# Fitting an antibody to a DUF4031 surface

The site on this DUF4031 domain-containing protein mixes charged arginines and hydrogen-bonding histidines with nonpolar proline and phenylalanine rings. A binder has to cover the nonpolar patches while compensating the polar groups for the water they lose. All structures and binding outcomes here come from computation, and none has been measured.

Target sequence: MTVYIDPPTWPGHGRMWSHLVSDVSFEELHAFAARIGCPPRAFERDHYDVPEAHYADAVRAGAKEVGSKEIVRRITAAGLRRPKGRPAPSLPASTAPSASV

Starting antibody Fv: VH: EVQLQESGPSLVKPSQTLSLTCSVTGDSITSNGWSWIRKFPGNKLEYMGYINQNGATIYHPSLKSRISITRDTSKNQHYLQLSSVTTEDTATYYCANNKLDYWGEGTLVTVSA VL: DIVLTQSPATLSVTPGDSVSLSCRASQSVDNSLHWYQQKSHESPRLLIKYASERASGIPSRFSGSGSGTDFTLSINSVETEDFGMYFCQQDYTYPVTFGGGTKLEIK

In silico complex, binder last:
Amino acid sequence: MTVYIDPPTWPGHGRMWSHLVSDVSFEELHAFAARIGCPPRAFERDHYDVPEAHYADAVRAGAKEVGSKEIVRRITAAGLRRPKGRPAPSLPASTAPSASV
Amino acid sequence: EVQLQESGPSLVKPSQTLSLTCSVTGDSITSNGWSWIRKFPGNKLEYMGYINQNGATIYHPSLKSRISITRDTSKNQHYLQLSSVTTEDTATYYCANNKLDYWGEGTLVTVSA
Amino acid sequence: DIVLTQSPATLSVTPGDSVSLSCRASQSVDNSLHWYQQKSHESPRLLIKYASERASGIPSRFSGSGSGTDFTLSINSVETEDFGMYFCQQDYTYPVTFGGGTKLEIK
């Protein structure tokens, strides 16, 4: 049972975003996201996009703060990575489809 | 192009279960999450709940005891069940993707004795 | 639940007029406020996402502005196909909620 979040440094839709993931299951991720009020629009294949304003709520609810490379490493090792058919190499973090995607 | 079509009975009696089907064409239902929304007489819209890409469901708190959203991936369909209906459940019911940019045509369900 | 209050309830205009529709949230929704158009006997159509971003295929006469609690949908030079219902929708905090709508009708 471990949910992770990276710093809210990802620009999109005029604000900054984090990525919320689970290294256990999508079921854990969706349950956690519901507890902190993430909308269904925020789910993108393998993560939730969390706006900066809700970052502290996610941490308070138990998400572990990690770097964006750690996000990718953990969900890849867990077999939960669902890339959109592009390598994620062109963004500041490789798993980070922006909230605008 | 993804297309959604609601189907089911247009008339349901009070205390029965309202059951609707959303048929999806042009993509697999496991590629998206899917929402149910209803529009009451008087143009009030209510987001009822959704099923995500992995089959987990999240419901509007006011409907939580009466609502079920399920899917059958082999038929490429997802379903709404709303139990113990009253005349206040009379509405046009829509299925949509979770981003709410693809909507079905909607189906009017009237709850009447 | 976040309540979205739209005003006016009805707006009567002549084609060519420019109009603004208001949506006010009971608490901040940041910019997670989206606008839909629904014409008679049609499904809702996404117009604006995240307060100000036009959805694909939406004419430039539609624009959105605002953040926090006060939002505006603007239609510059209303065309005859624009008449119908307009709804705002927030998904900043679950549950997802919609406004009560503004009817745009021909004067």
């Amino acid at each position: 049972m471990t949910v992770y979040i990276d710093p809210p440094t990802w620009p999109g839709h005029g604000r900054m975003w984090s990525h919320l993931v689970s290294d256990v299951s999508f079921e854990e991720l969706h349950a956690f996201a519901a507890r902190i009020g993430c909308p269904p629009r925020a789910f993108e294949r393998d993560h939730y996009d969390v706006p900066e304003a809700h970052y502290a709520d996610a941490v308070r609810a138990g998400a572990k703060e990690v770097g964006s490379k750690e996000i990718v490493r953990r969900i890849t090792a867990a077999g939960l990575r669902r890339p959109k058919g592009r390598p994620a190499p062109s963004l500041p973090a490789s798993t980070a489809p922006s909230a605008s995607v | 192009e993804v297309q959604l079509q609601e189907s089911g009975p247009s008339l349901v009696k009070p205390s029965q279960t309202l059951s609707l089907t959303c048929s999806v064409t042009g993509d697999s239902i496991t590629s998206n999450g899917w929402s149910w929304i209803r529009k009451f007489p008087g143009n009030k819209l209510e987001y009822m709940g959704y099923i995500n890409q992995n089959g987990a469901t999240i419901y509007h708190p006011s409907l939580k005891s009466r609502i079920s959203i399920t899917r059958d991936t082999s038929k490429n369909q997802h379903y709404l069940q709303l139990s113990s209906v009253t005349t206040e459940d009379t509405a046009t019911y829509y299925c949509a993707n979770n981003k709410l940019d693809y909507w079905g045509e909607g189906t009017l369900v009237t709850v009447s004795a | 639940d976040i309540v979205l209050t739209q005003s006016p309830a009805t707006l009567s205009v002549t084609p060519g007029d420019s109009v603004s529709l208001s949506c006010r949230a009971s608490q901040s929704v940041d910019n997670s406020l989206h606008w839909y158009q629904q014409k008679s006997h049609e499904s809702p159509r996404l117009l604006i996402k995240y307060a100000s971003e036009r959805a694909s295929g939406i004419p430039s006469r539609f624009s959105g502005s605002g953040s926090g609690t006060d939002f505006t949908l603007s239609i510059n030079s209303v065309e005859t196909e624009d008449f119908g219902m307009y709804f705002c929708q927030q998904d900043y905090t679950y549950p997802v909620t919609f406004g009560g709508g503004t009817k745009l009708e021909i004067k």

HC and LC mark the antibody's heavy and light chains, and numbering is sequential along each chain. At the start, CDR-H2 lies against target F26, H30, P40 and F43, while the LC loops reach target H13, R15, R41 and H54. Each variant is built from the best design so far, called the reference, and compared with it.

## 1. LC Y92→H

LC Y92, in CDR-L3, rests against target H54 and hydrogen-bonds to it. Relative to the reference, Y92→H is predicted to make an equivalent binder, and the tyrosine stays.

Histidine also leans on target H54, with a hydrogen bond now involving backbone. The smaller ring seems able to do much the same job.

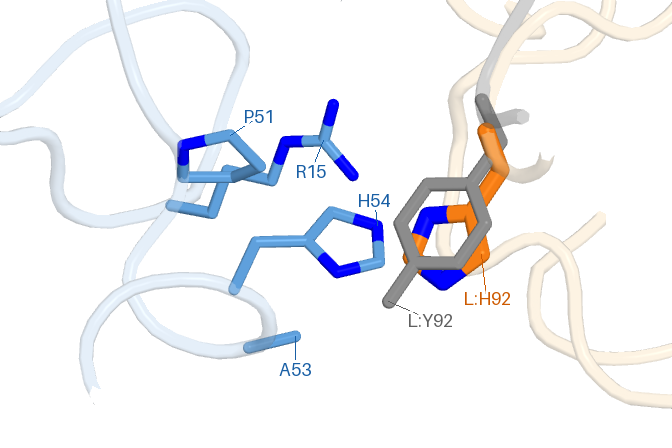
LC Y92→H, with the old side chain in gray, the new one in orange, and target R15, P51, A53 and H54 in blue. In every panel, a dashed line is a polar contact in that particular model; the description keeps to bonds found in a majority of the models.

## 2. LC T93→I

The neighboring LC T93 has no lasting contact with the target. With T93→I, the modelled complex seems more tightly bound, and this variant becomes the reference.

Isoleucine only grazes target G37, but LC Y94 gains a backbone-to-backbone hydrogen bond with that glycine. HC Y47 and N52 also reach target P40 and F43, respectively, while some packing at target A34 and R41 is lost. The benefit may come from how the loop settles.

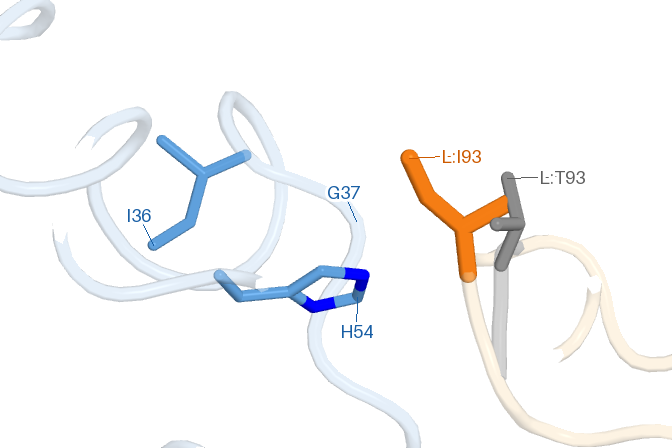
LC T93→I beside target I36, G37 and H54.

## 3. HC Q53→L

HC Q53, in CDR-H2, lies against target F43. Predicted binding after Q53→L is weaker, so glutamine is retained.

Leucine still touches target F43, and LC H34 and Y36 gain hydrogen bonds to target R41. However, HC N52 loses target F43, and the CDR-L3 hydrogen bonds to target H54 and G37 disappear. A greasier partner for an aromatic ring apparently does not repay these wider changes.

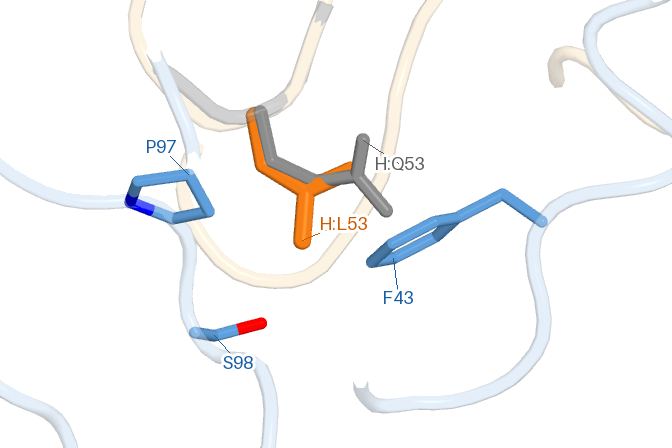
HC Q53→L near target F43, P97 and S98, with the old binder superimposed on the new pose.

## 4. LC D30→S

LC D30, in CDR-L1, sits against target R15 and forms a salt bridge with it. What D30→S does in the model is reduce binding, and the reference stands.

Serine hydrogen-bonds to target R15, and the pose shifts, adding hydrogen bonds to target P40 and R41. These neutral partners probably cannot replace a negative charge beside the arginine.

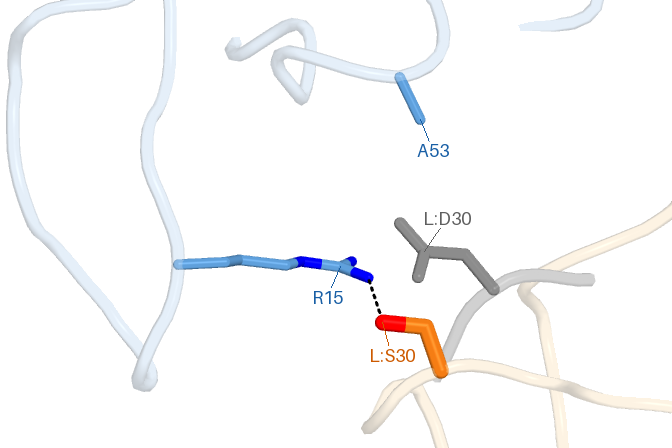
LC D30→S with target R15 and A53.

## 5. HC N52→G

HC N52, in CDR-H2, hydrogen-bonds to target H30 and touches both it and target F43. The N52→G variant looks like a far worse binder than the reference in the prediction, and is set aside.

No reliable pose emerges, so new contacts cannot be described. Glycine removes the side chain and frees the backbone, either of which could unsettle the loop.

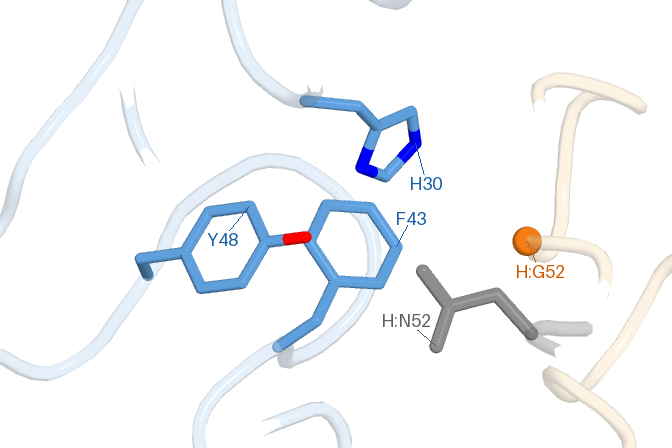
HC N52→G with target H30, F43 and Y48.

## 6. HC N52→A

Here a methyl group replaces the same asparagine side chain that meets target H30 and F43. The computed effect of N52→A on binding is unfavorable, and asparagine stays.

Alanine keeps contact with target H30 but loses the hydrogen bond and the reach to target F43. The penalty is milder than with glycine, suggesting that a small side chain preserves part of asparagine's role.

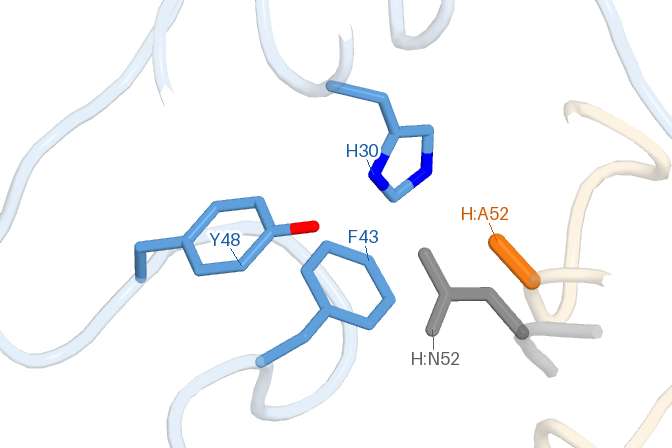
HC N52→A with target H30, F43 and Y48.

## 7. LC Y50→E

LC Y50, in CDR-L2, nestles against target H13 and W17. Relative to the reference, Y50→E is predicted to make a much poorer binder, and it is dropped.

The model cannot place this variant with confidence. Although target arginines are nearby, a flexible carboxylate is probably a poor replacement for a broad aromatic face against these rings.

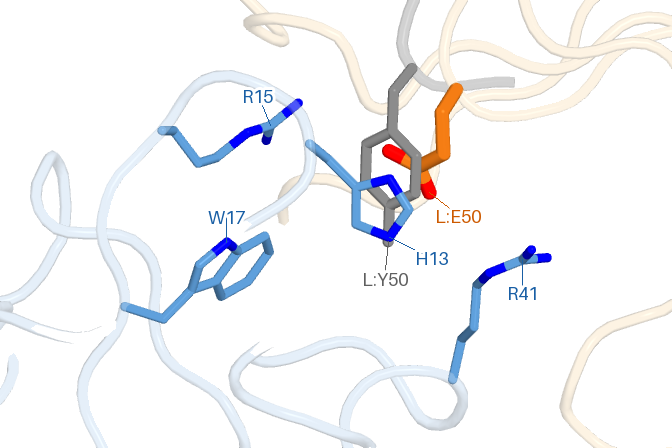
LC Y50→E among target H13, R15, W17 and R41.

## 8. LC D30→W

This substitution puts a large aromatic group in place of LC D30, the salt-bridge partner of target R15. With D30→W, the computed complex seems more loosely bound, so aspartate remains.

Tryptophan covers target R15 and A53 but cannot pair charges. Since both a small polar residue and a bulky one fall short, the missing charge is the likely common cause.

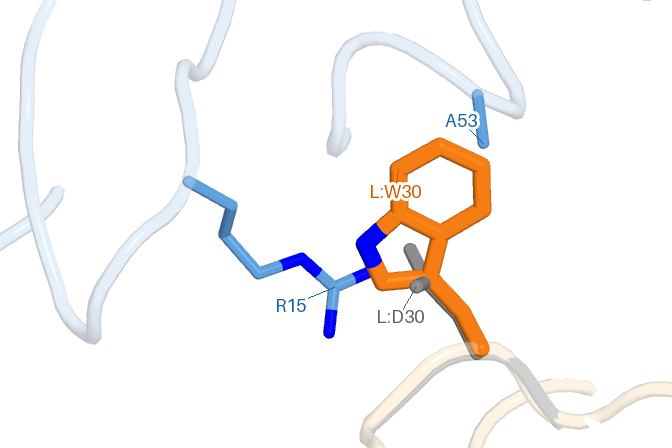
LC D30→W with target R15 and A53.

## 9. HC N54→D

In the reference, HC N54 of CDR-H2 touches target F26. Binding after N54→D is predicted to be stronger, and the substitution is carried forward.

Aspartate keeps that contact, presses against target H30 and hydrogen-bonds to it, while LC Y94 gains contact with target P40. Nearly the same shape as asparagine, aspartate may offer the histidine a better hydrogen-bond acceptor.

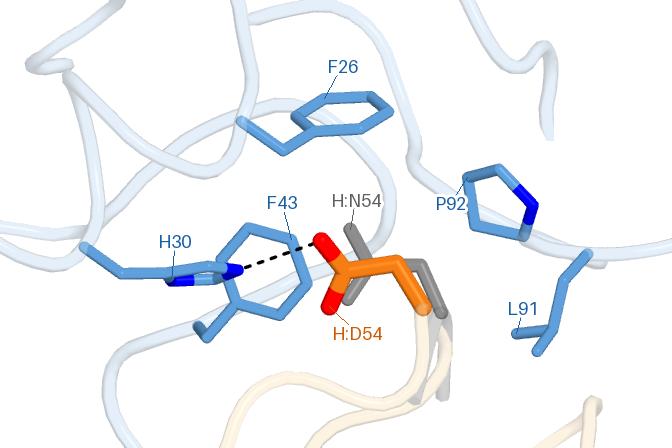
HC N54→D near target F26, H30 and F43.

## 10. LC I93→A

LC I93 now rests against target G37. What I93→A does is sharply reduce predicted binding, so isoleucine is kept.

Alanine makes no persistent contact, and the pose moves. LC Y50 gains target R41, but HC Y47 and LC V96 lose target P40, and HC N52 loses target F43. Together with the earlier threonine comparison, this suggests that nonpolar bulk here helps seat both chains.

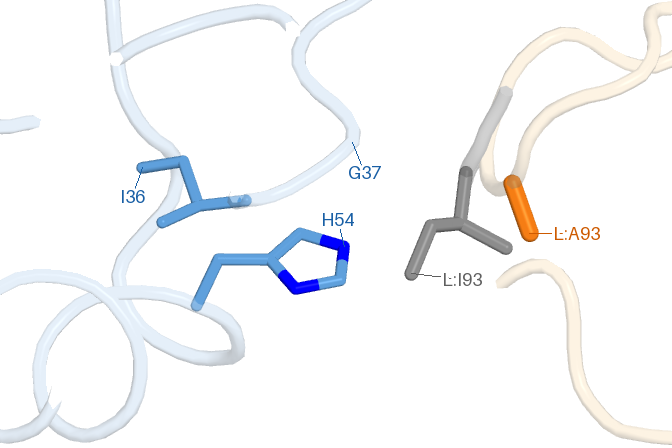
LC I93→A beside target I36, G37 and H54.

## 11. HC A56→L + LC Y92→F

HC A56, in CDR-H2, touches target H30, while LC Y92 contacts and hydrogen-bonds to target H54. In the model, the double variant looks like a better binder than the reference, and replaces it.

Leucine stays on target H30. Phenylalanine meets target A53 and H54, with a backbone hydrogen bond to the latter. The pose shifts, HC N52 leaves target F43, and HC D54 gains a salt bridge to target R82. Fuller packing and the new charge pair may both help, but neither substitution can be credited alone.

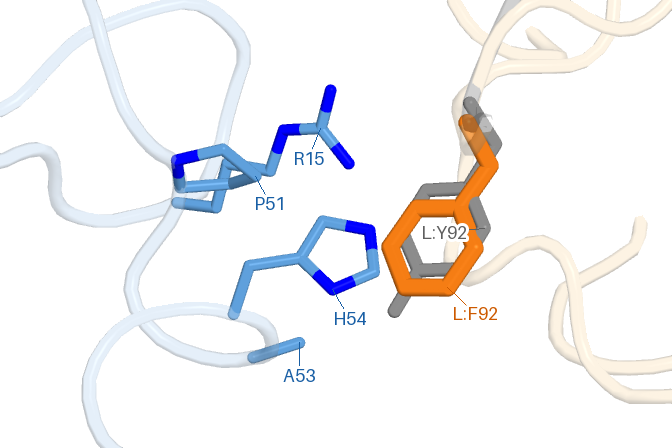
LC Y92→F with target R15, P51, A53 and H54.

## 12. LC N31→S

LC N31, in CDR-L1, lies along target R15 and hydrogen-bonds to both it and the backbone of target H13. The computed effect of N31→S on binding is neutral, leaving the reference unchanged.

Serine retains only the hydrogen bond to target R15. The contacts do not explain why losing the others carries no clear cost.

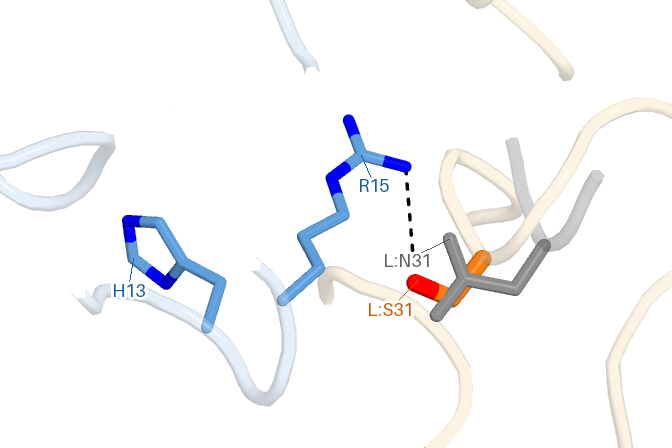
LC N31→S with target H13 and R15.

## 13. HC Y50→R

HC Y50, in CDR-H2, sits against target P40. Relative to the reference, Y50→R is expected to make a far poorer binder, and tyrosine stays.

Arginine still meets the proline and adds a hydrogen bond to target Y48. Elsewhere, HC D54 loses its salt bridge to target R82, and LC I93 loses target G37. An aromatic ring likely fits proline better, and positive charge may be unwelcome on this arginine-rich surface.

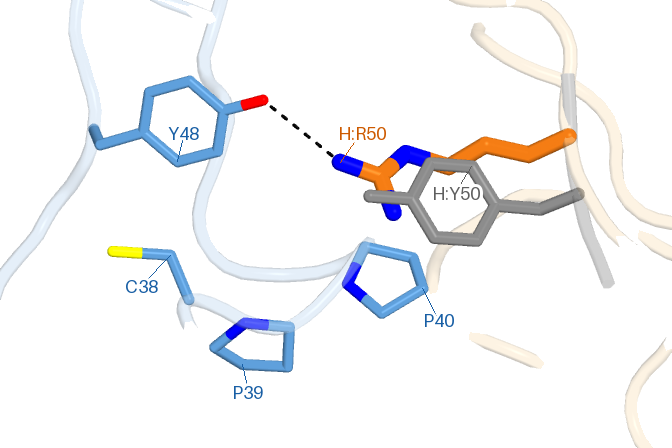
HC Y50→R near target C38, P39, P40 and Y48.

## 14. HC D54→G

HC D54 touches target F26 and H30, hydrogen-bonds to the histidine and pairs with target R82. Modelled binding after D54→G is much weaker, so the reference holds.

Glycine merely brushes target H30. The pose shifts, and despite new contacts at target A34 and R41, LC I93 and Y94 let go of target G37. The aspartate appears to anchor an arrangement that extends across both chains.

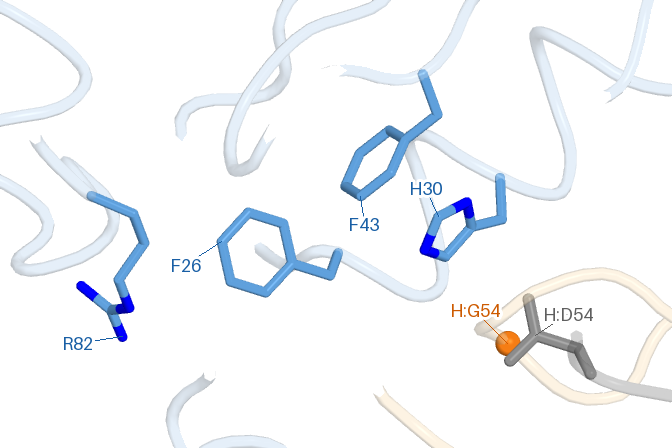
HC D54→G with target F26, H30, F43 and R82.

## 15. LC P95→S

LC P95, in CDR-L3, makes no sustained contact with the target. What P95→S does is boost predicted binding, and this variant becomes the reference.

Serine has no stable contact either, but its neighbors rearrange. LC I93 moves from target G37 to target H54, which LC F92 releases. LC Y94 reaches target I36, and LC H34 gains a hydrogen bond to target R41. Removing proline's backbone constraint plausibly lets the loop fit better.

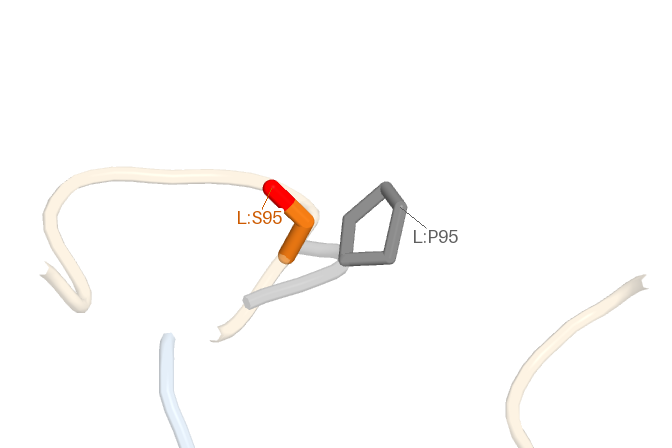
LC P95→S, with no target residue close enough to be drawn.

## 16. LC D30→F + LC Y50→F

LC D30 forms its salt bridge with target R15, and LC Y50 lies against target H13 and W17. With both substitutions, the predicted complex seems more loosely bound, and neither is kept.

LC F30 touches target A53 instead of R15, while LC F50 keeps target H13 and trades W17 for R41. Packing of LC H34 against target R41 and of LC Y94 against target I36 is lost. The missing salt bridge fits the other LC D30 variants, but the two effects cannot be separated.

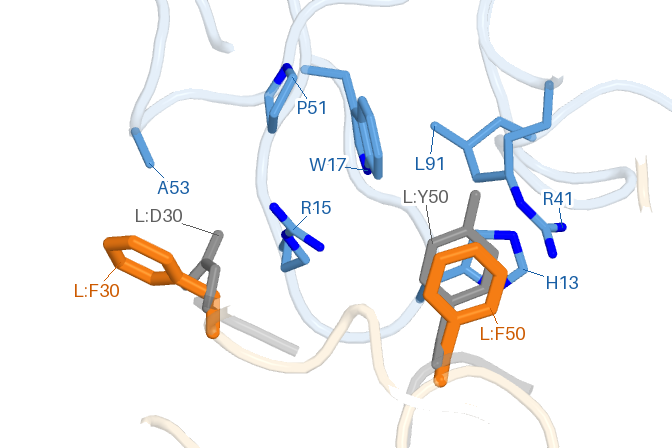
LC D30→F + LC Y50→F near target H13, R15, W17, R41 and A53.

## The resulting design

The best design is variant 15, carrying HC N54→D + HC A56→L + LC Y92→F + LC T93→I + LC P95→S. It is predicted to bind far better than the starting antibody, and its interface is modelled with confidence.

Final sequence: VH: EVQLQESGPSLVKPSQTLSLTCSVTGDSITSNGWSWIRKFPGNKLEYMGYINQDGLTIYHPSLKSRISITRDTSKNQHYLQLSSVTTEDTATYYCANNKLDYWGEGTLVTVSA VL: DIVLTQSPATLSVTPGDSVSLSCRASQSVDNSLHWYQQKSHESPRLLIKYASERASGIPSRFSGSGSGTDFTLSINSVETEDFGMYFCQQDFIYSVTFGGGTKLEIK

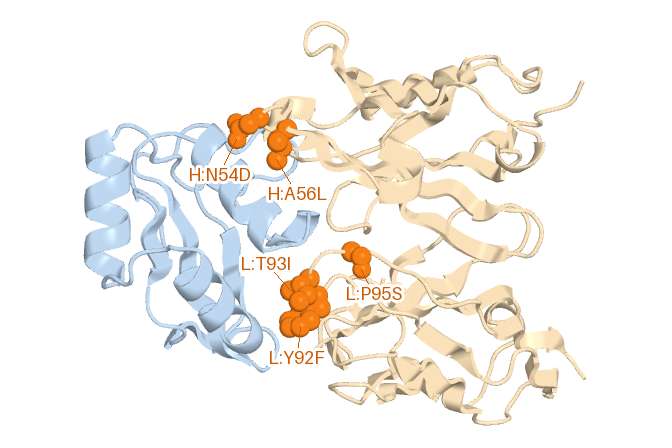
The whole final complex, with the target in pale blue, the binder in pale orange and side chains that differ from the start as orange spheres.

## What this target wants

The predictions favor acidic partners for the target's arginines: LC D30 for R15 and HC D54 for R82. Salt bridges from LC D91 to target R41 and from HC K99 to target E44 complete the pattern, although no variant tests them. Target H30 is best served by short hydrogen-bonding side chains, HC N52 and D54.

Where the target presents other rings, the models favor aromatic faces, with HC Y50 on target P40 and LC Y50 on target H13 and W17. In CDR-L3 they prefer bulky, nonpolar LC I93 and flexible LC S95, with the backbone of LC Y94 bonded to target G37. HC L56 and LC F92 are supported only as a pair, while serine at LC 31 and histidine at LC 92 are tolerated where tried.

The predictions argue against removing the acids at LC 30 and HC 54, shrinking HC N52 or LC I93, putting leucine at HC 53, or introducing glutamate at LC 50 or arginine at HC 50. They favor judging each substitution across the whole interface, since a new local contact can come with losses on the other chain.